# Editing a minibinder against a Cecembia DUF4440 protein

Picture a proline in a surface loop, its small, rigid ring flanked by a lysine and an isoleucine. It belongs to today's target, a DUF4440 domain-containing protein from Cecembia, of which our sequence may be just one domain. Facing it is a minibinder of 66 residues. No experiment stands behind what follows: the structures and the binding outcomes are all predictions.

Here is the target: MKTYTFIFVLLISLFACKAIERETNQLESVEKTVEELFGAMMEADEGSLTLLLSEDLSYGHSSGVIQSKNEFIDEILSGKPIKLTNIRVENQTIDISDNVAIVRHTFLSDGINAEGETVPIRIGNCLVWKKENDMWKLLVRQAFRL

And here is the starting binder: QPSSISRREFKELVRRAKAVVEEQKRKGKLTEDVKKLEELAQYENIDDDLMDFFAEKIQEILKKLQ

This is the structural model for those sequences.
Amino acid sequence: MKTYTFIFVLLISLFACKAIERETNQLESVEKTVEELFGAMMEADEGSLTLLLSEDLSYGHSSGVIQSKNEFIDEILSGKPIKLTNIRVENQTIDISDNVAIVRHTFLSDGINAEGETVPIRIGNCLVWKKENDMWKLLVRQAFRL
Amino acid sequence: QPSSISRREFKELVRRAKAVVEEQKRKGKLTEDVKKLEELAQYENIDDDLMDFFAEKIQEILKKLQ
Repeated sequence: MKTYTFIFVLLISLFACKAIERETNQLESVEKTVEELFGAMMEADEGSLTLLLSEDLSYGHSSGVIQSKNEFIDEILSGKPIKLTNIRVENQTIDISDNVAIVRHTFLSDGINAEGETVPIRIGNCLVWKKENDMWKLLVRQAFRL
Repeated sequence: QPSSISRREFKELVRRAKAVVEEQKRKGKLTEDVKKLEELAQYENIDDDLMDFFAEKIQEILKKLQ
């Protein structure tokens, strides 16, 4: 009797440990994907942007403008009106439910115009990622004024 | 931080810039400042966090062209 109780408690503990490890791995995967997006934006890397962005991307600006995948990529490749450099975030949160990840943060960047003048960027971001074929793809980005 | 320009005020400033560009072009004055002002005037729907920076640049050029 007590032997079965000990074995049952041990199995529950091993299951809980495995579940925690899986959640940690998913969080790290989303964090890495967010950093890959920022790198691709700063380098104007069309190949990486194509892989990271959903075909159904809805890329919303604080102005109310919404861009499709191709419109967003074209803007990044143009480097206009502002090229993004030194992208970093503050107060990032990640909430994962099944194959959806919601990332919120304050987005910071040193924007550079065509004349080399720097404009500091500080804006709120909400990113919605959808996991497709074991890859996180950006489905929604919405910026908002803080 | 100083007071921020509103979206409505920014769009009005862009409309003013476009009018000045057209006036300068009619006078045959296609200077570097006029070309820069014309480029800036394309961005009336720029993100809110960039409006103050772009407004300052537009106003600086408008002052020069007075």

That proline is the target's P81, and the binder's Y43, I46 and F54 gather around it. Nearby, the binder's N45, D47 and D48 make hydrogen bonds along the target's H61, S62 and S63. The binder's third helix lays L50 and F53 against a strand carrying the target's V119 and I121, while binder lysines K36 and K57 pair with target glutamates E115 and E117.

We make each variant from the best design so far, which I call the current lead, and judge it against that lead.

## F10Y/D49A

The way I see it, F10Y/D49A is a predicted gain for binding. The binder's D49 only grazes the target's I121, R122 and I123, whereas A49 settles against both isoleucines. A methyl group plausibly suits that greasy surface better than a carboxylate, which prefers water. The binder's D48 also gains a hydrogen bond to the target's S62. Position 10 makes no lasting contact either way, though I cannot rule out a contribution. Both edits go into the current lead.

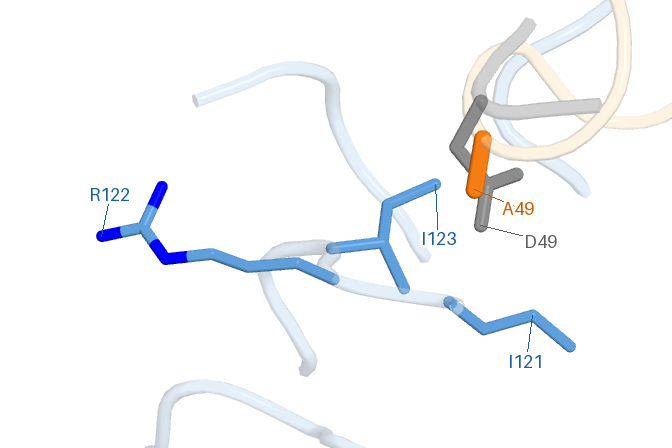
D49A beside the target's I121, R122 and I123, with the old side chain gray, the new one orange and target residues blue. The close-ups each come from a single predicted structure, whose polar contacts are dashed; the text follows the consensus of the predictions, so the two can differ.

## S4T/D47P

The S4T/D47P variant is predicted to bind the target far worse, and it has no reliable placement. In the current lead, binder S4 just brushes the target's R145, and D47 lies lightly against the target's H61, S62, I123 and R141. Such faint contacts explain little. My guess is that proline, which restricts the backbone and removes the charge, distorts the binding loop.

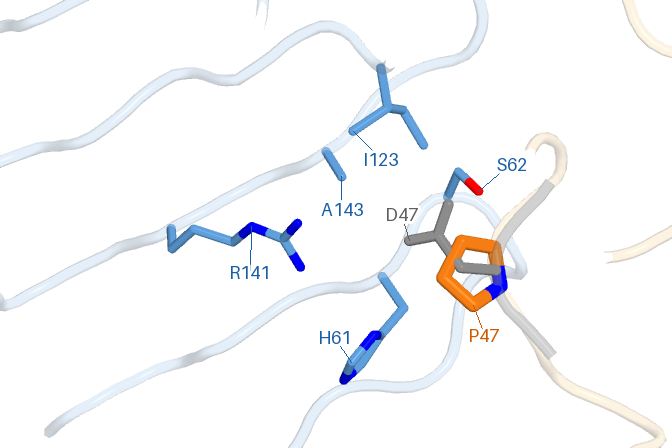
D47P, laid onto the earlier design's pose, near the target's H61, S62, I123 and R141.

## Y43L/F53Y

Once Y43L/F53Y is in place, the binder is expected to hold the target more loosely, and its pose becomes uncertain. Before, binder Y43 rests on the target's P81, and F53 on the target's N113 and V119. Aromatic faces stack well on proline, so leucine may be a poor substitute. The added hydroxyl at 53 may also lack room.

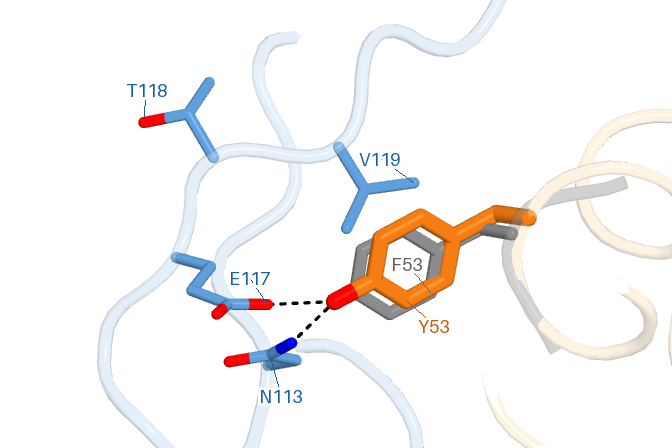
F53Y with the target's N113, E117, T118 and V119.

## E39R/D48Y

As for E39R/D48Y, the binder ends up binding worse in the prediction. Binder E39 hardly reaches the target's K80; R39 instead forms a salt bridge with the target's E115, while binder K36 loses its own. Y48 keeps the backbone hydrogen bond to the target's S62 but loses the other one, and trades a salt bridge with the target's R145 for a hydrogen bond. Binder N45 also slips off the target's V65. I suspect a neutral ring serves that arginine less well than aspartate.

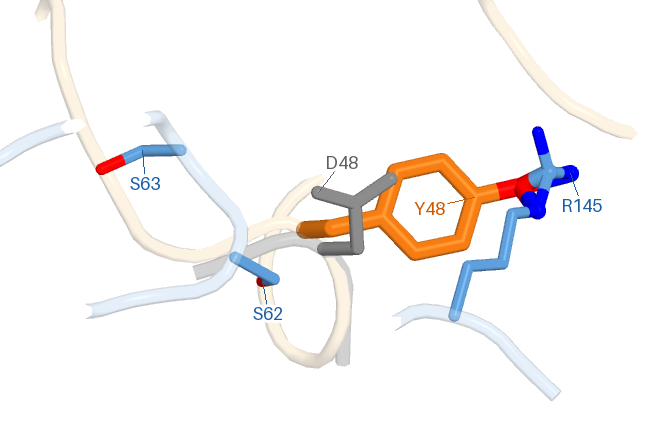
D48Y with the target's S62, S63 and R145.

## E39D/Y43V/K57Y

I read E39D/Y43V/K57Y as a large predicted loss for binding, with no trustworthy pose to inspect. The edits shorten an acid that scarcely reaches the target's K80, remove the ring lying on the target's P81, and take away the charge paired with the target's E117. The last two seem the likelier costs, but they arrive together.

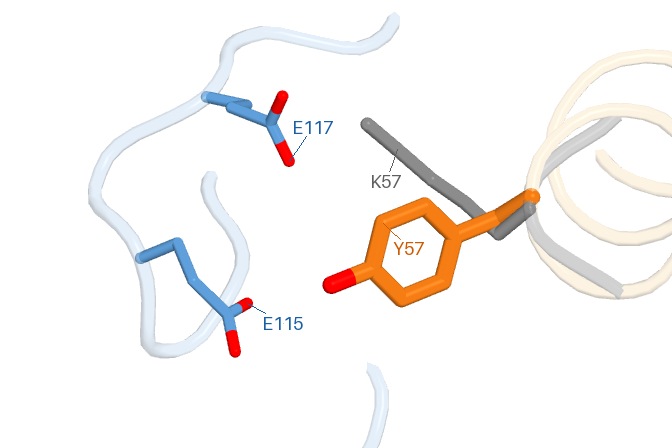
K57Y, laid onto the earlier design's pose, near the target's E115 and E117.

## D47E/F53V

The D47E/F53V variant binds the target much worse in the model, which cannot place it with confidence. Glutamate keeps the charge at binder position 47 but pushes it farther out, near the target's H61 and R141. Valine is probably too short to cover the target's N113 and V119 as F53 does. Either could be responsible.

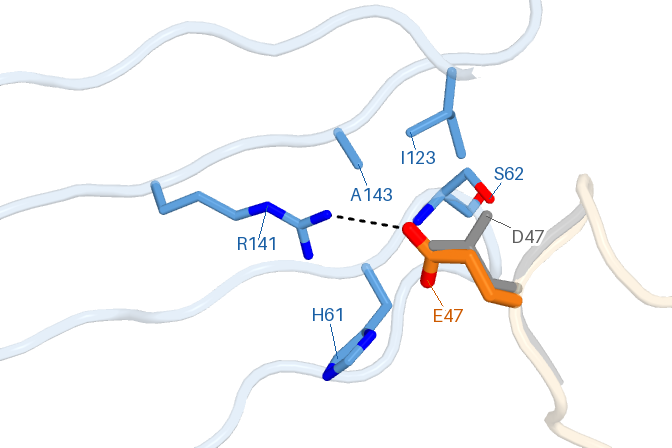
D47E among the target's H61, S62, I123, R141 and A143.

## A49T/K57I

With A49T/K57I, the binder's predicted grip is far looser, and no dependable pose emerges. Threonine brings a branch and a hydroxyl to where binder A49 fits against the target's I121 and I123. Isoleucine cannot replace the salt bridge from binder K57 to the target's E117. Both edits also put beta-branched residues into a helix, which generally accommodates them less readily.

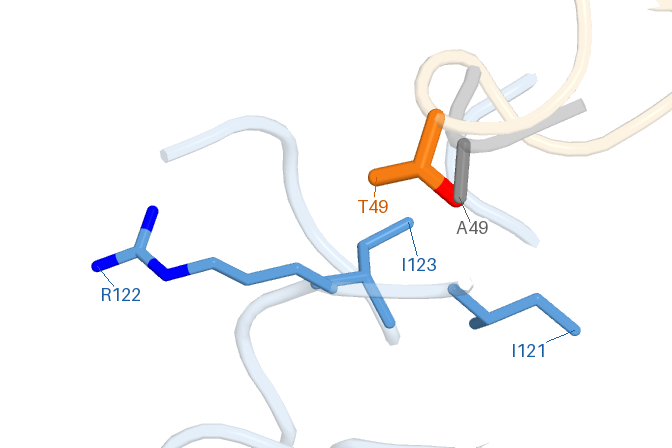
A49T, laid onto the earlier design's pose, beside the target's I121, R122 and I123.

## N45G/F53H

As for N45G/F53H, the binder ends up with far better predicted binding. H53 still rests on the target's V119, and now hydrogen bonds to the target's N113, which phenylalanine could only lean on. G45 gives up contact with the target's V65 but keeps the backbone hydrogen bond to the target's S63.

Elsewhere, binder E39 gains a salt bridge with the target's K80, and binder D47 packs against the target's I123 and pairs with R141. Binder L50 leaves the target's V119. Perhaps glycine lets the loop settle while histidine matches a partly polar patch; I cannot divide the credit. This becomes the current lead.

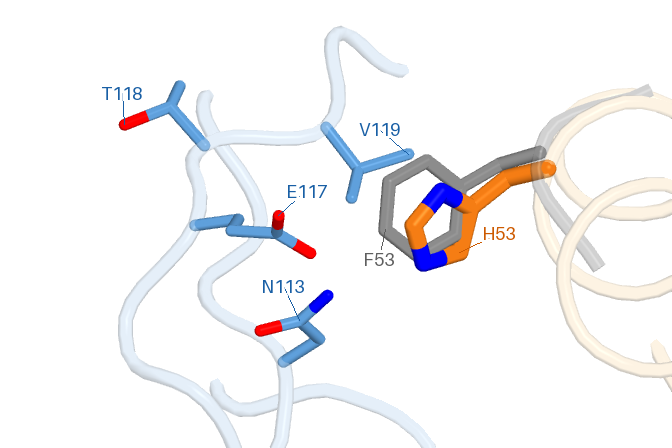
F53H with the target's N113, E117, T118 and V119.

## E39D/Y43F

To my eye, E39D/Y43F is a loss for predicted binding. The shorter D39 barely reaches the target's K80, so that salt bridge disappears. F43 stays on the target's P81 and adds contact with K80, and binder K57 picks up the target's E115. Those additions apparently fail to make up for the lost ion pair, the missing tyrosine hydroxyl, or both.

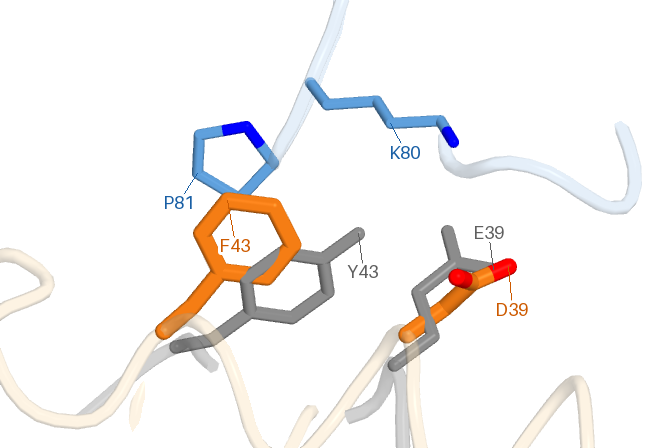
Y43F and E39D beside the target's K80 and P81.

## Y43E/G45Y

The Y43E/G45Y variant is computed to bind the target far worse. E43 still touches the target's P81, but offers it a charged chain in place of a flat ring. Y45 keeps the backbone bond to the target's S63 and reaches V65, and binder K57 again finds the target's E115. However, binder E39 loses its salt bridge to the target's K80, and binder D47 loses its hold on the target's S62 backbone and I123. This suggests that the loop sits less well.

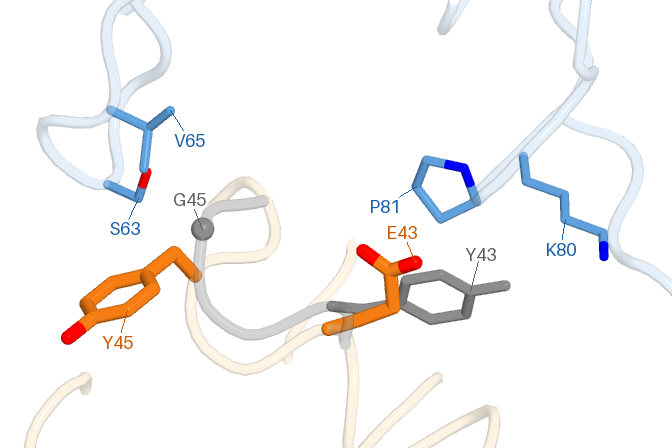
G45Y and Y43E with the target's S63, V65, K80 and P81.

## G45N/K57N

Once G45N/K57N is introduced, the binder is predicted to bind much more loosely. N45 keeps the bond to the target's S63 and regains V65, while the short, neutral N57 loses the target's E117 and finds no lasting partner. Binder D47 lets go of the target's I123 and R141, and binder D48 loses a hydrogen bond to the target's S62. That fits a role for glycine in seating the loop, although the lysine goes at the same time.

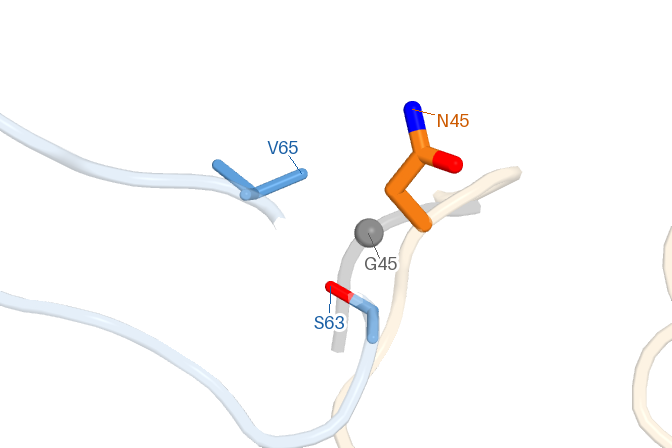
G45N beside the target's S63 and V65.

## P2S/M51L/I61T

As for P2S/M51L/I61T, the binder ends up binding better, by prediction. None of these binder positions makes lasting contact with the target, before or after. Binder K57 gains a salt bridge with the target's E115, but we have seen that in losing variants too, so the contacts do not really explain the result. An effect on the binder's own fold is possible. All three edits join the current lead.

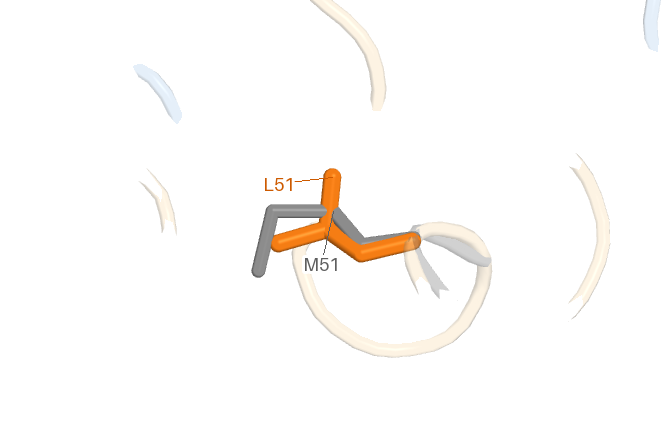
M51L, with no target residue close enough to be drawn.

## L50N/F54A

The way I see it, L50N/F54A is a heavy loss for modelled binding, and it leaves the pose unresolved. In the current lead, binder L50 spans the target's I82 and I121, and F54 covers the target's P81 and I82. Making one polar and the other tiny probably strips away much of the hydrophobic center of the interface.

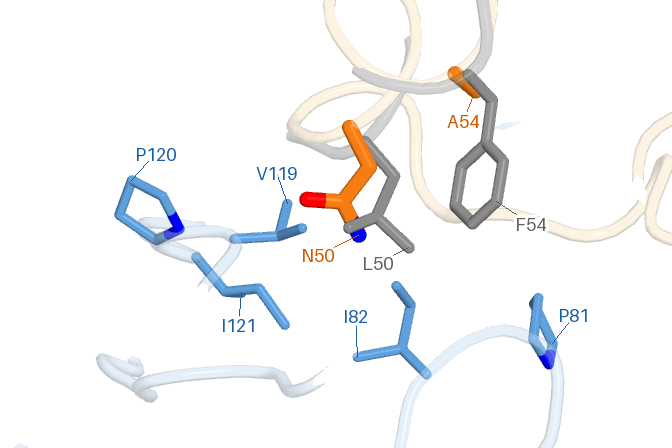
L50N and F54A facing the target's P81, I82, V119, P120 and I121.

## K36R/Y43K/G45N

The K36R/Y43K/G45N variant should bind the target far worse, according to a prediction that yields no convincing pose. Arginine could in principle preserve binder K36's salt bridge with the target's E115. But K43 replaces the ring on the target's P81 with a positive charge near K80, and N45 removes the glycine that bonds to the target's S63. I suspect those two more.

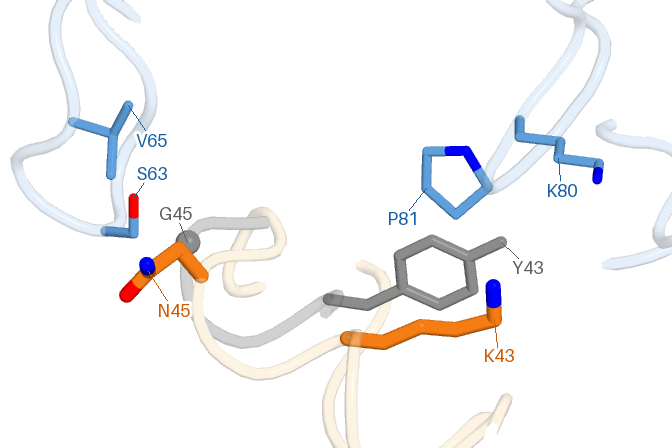
G45N and Y43K with the target's S63, V65, K80 and P81.

## G45K/F54Y

With G45K/F54Y, the expected hold on the target is much looser. K45 keeps the backbone bond to the target's S63 and adds V65. Y54 stays on the target's P81 and hydrogen bonds to its backbone, but loses I82. Binder I46 gains contact with the target's P81, and binder D47 and D48 with its S62, while binder E39 stops packing against the target's K80. New contacts need not mean improvement: the lost hydrophobic contact or the lost glycine may matter more.

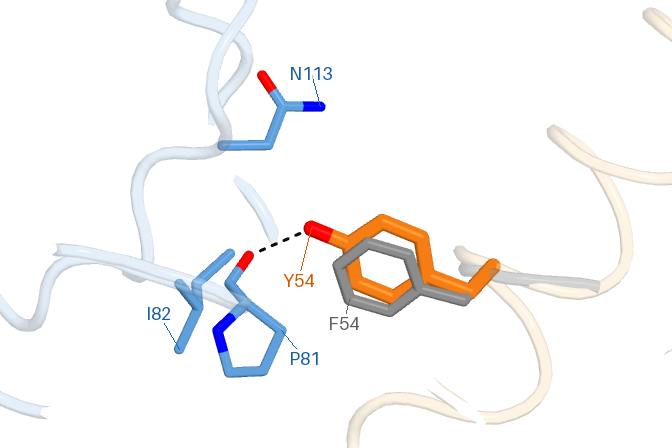
F54Y beside the target's P81, I82 and N113.

## L50K/H53Y

As for L50K/H53Y, the binder ends up far weaker in the prediction, and its position is in doubt. Lysine puts a charge where binder L50 meets the target's I82 and I121. Tyrosine is bulkier than binder H53 and may be unable to bond to the target's N113 while resting on V119. Both tyrosine variants at 53 lack a clear pose, though each carries another edit.

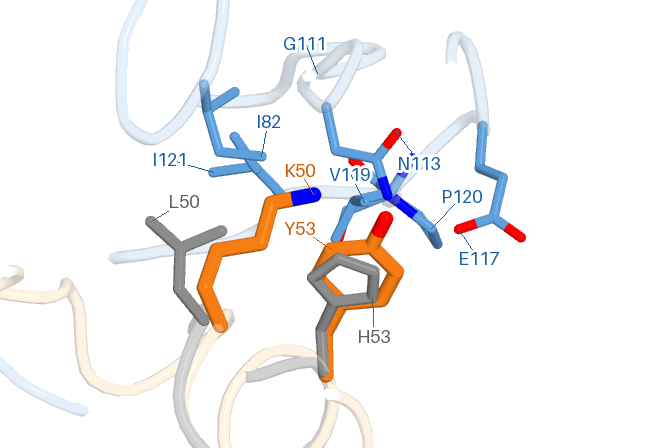
H53Y and L50K, laid onto the earlier design's pose, near the target's I82, N113, V119 and I121.

## G45M/I46T/A49V

I take G45M/I46T/A49V to be a major loss for predicted binding. M45 packs against the target's P81, and the backbone bond to the target's S63 passes to binder T46. Unlike the lightly touching I46, T46 also packs against and hydrogen bonds to the target's H61. V49 keeps the target's I123 but loses I121.

Binder Y43 and D48 gain contacts with the target's K80 and S63, respectively. Yet binder D47 loses its salt bridge to the target's R141, D48 a hydrogen bond to the target's S62, and E39 its packing on the target's K80. The loop seems to have shifted into a poorer fit.

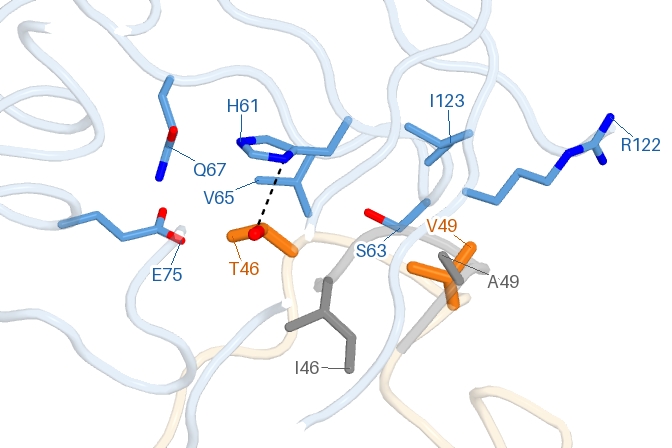
A49V and I46T with the target's H61, S63, V65, R122 and I123.

## What this target asks of a binder

The best design overall is the P2S/M51L/I61T variant, which also carries F10Y/D49A and N45G/F53H. It is predicted to bind far better than the start, with a confidently modelled interface.

Here is its sequence: QSSSISRREYKELVRRAKAVVEEQKRKGKLTEDVKKLEELAQYEGIDDALLDHFAEKIQETLKKLQ

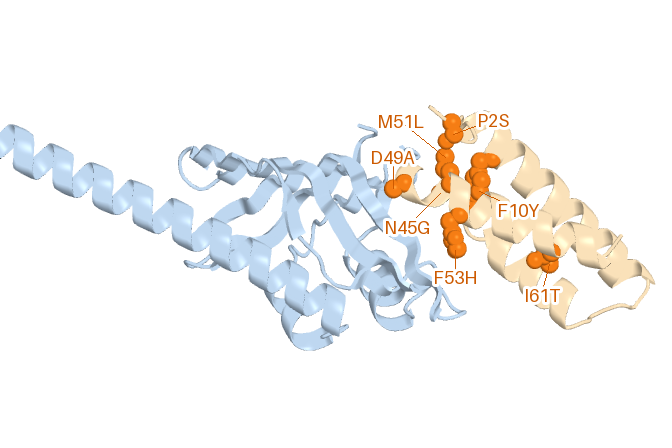
The final complex, with the target pale blue, the binder pale orange and side chains that differ from the start as orange spheres.

Every variant combines edits, so these preferences are inferences. The predictions favor a hydrophobic center: binder Y43 and F54 on the target's P81, F54 and L50 on its I82, and L50 and a small A49 on its I121, with A49 also meeting I123. Beside that, they favor histidine at binder position 53, a compact ring that covers the target's V119 and hydrogen bonds to N113.

Along the target's H61 to S63, they favor glycine at binder position 45 and aspartates at 47 and 48, supplying hydrogen bonds and facing the target's R141 and R145. Around the edge, they favor matched charges with enough reach: binder E39 for the target's K80, and binder K36 and K57 for its E115 and E117.

The predictions argue against polar or charged residues at binder position 50, branching at 49, replacing the rings at 43 and 54, and removing the charge at 57. They also discourage trading glycine 45 for a side chain that reaches the target's V65, a contact the best design does without.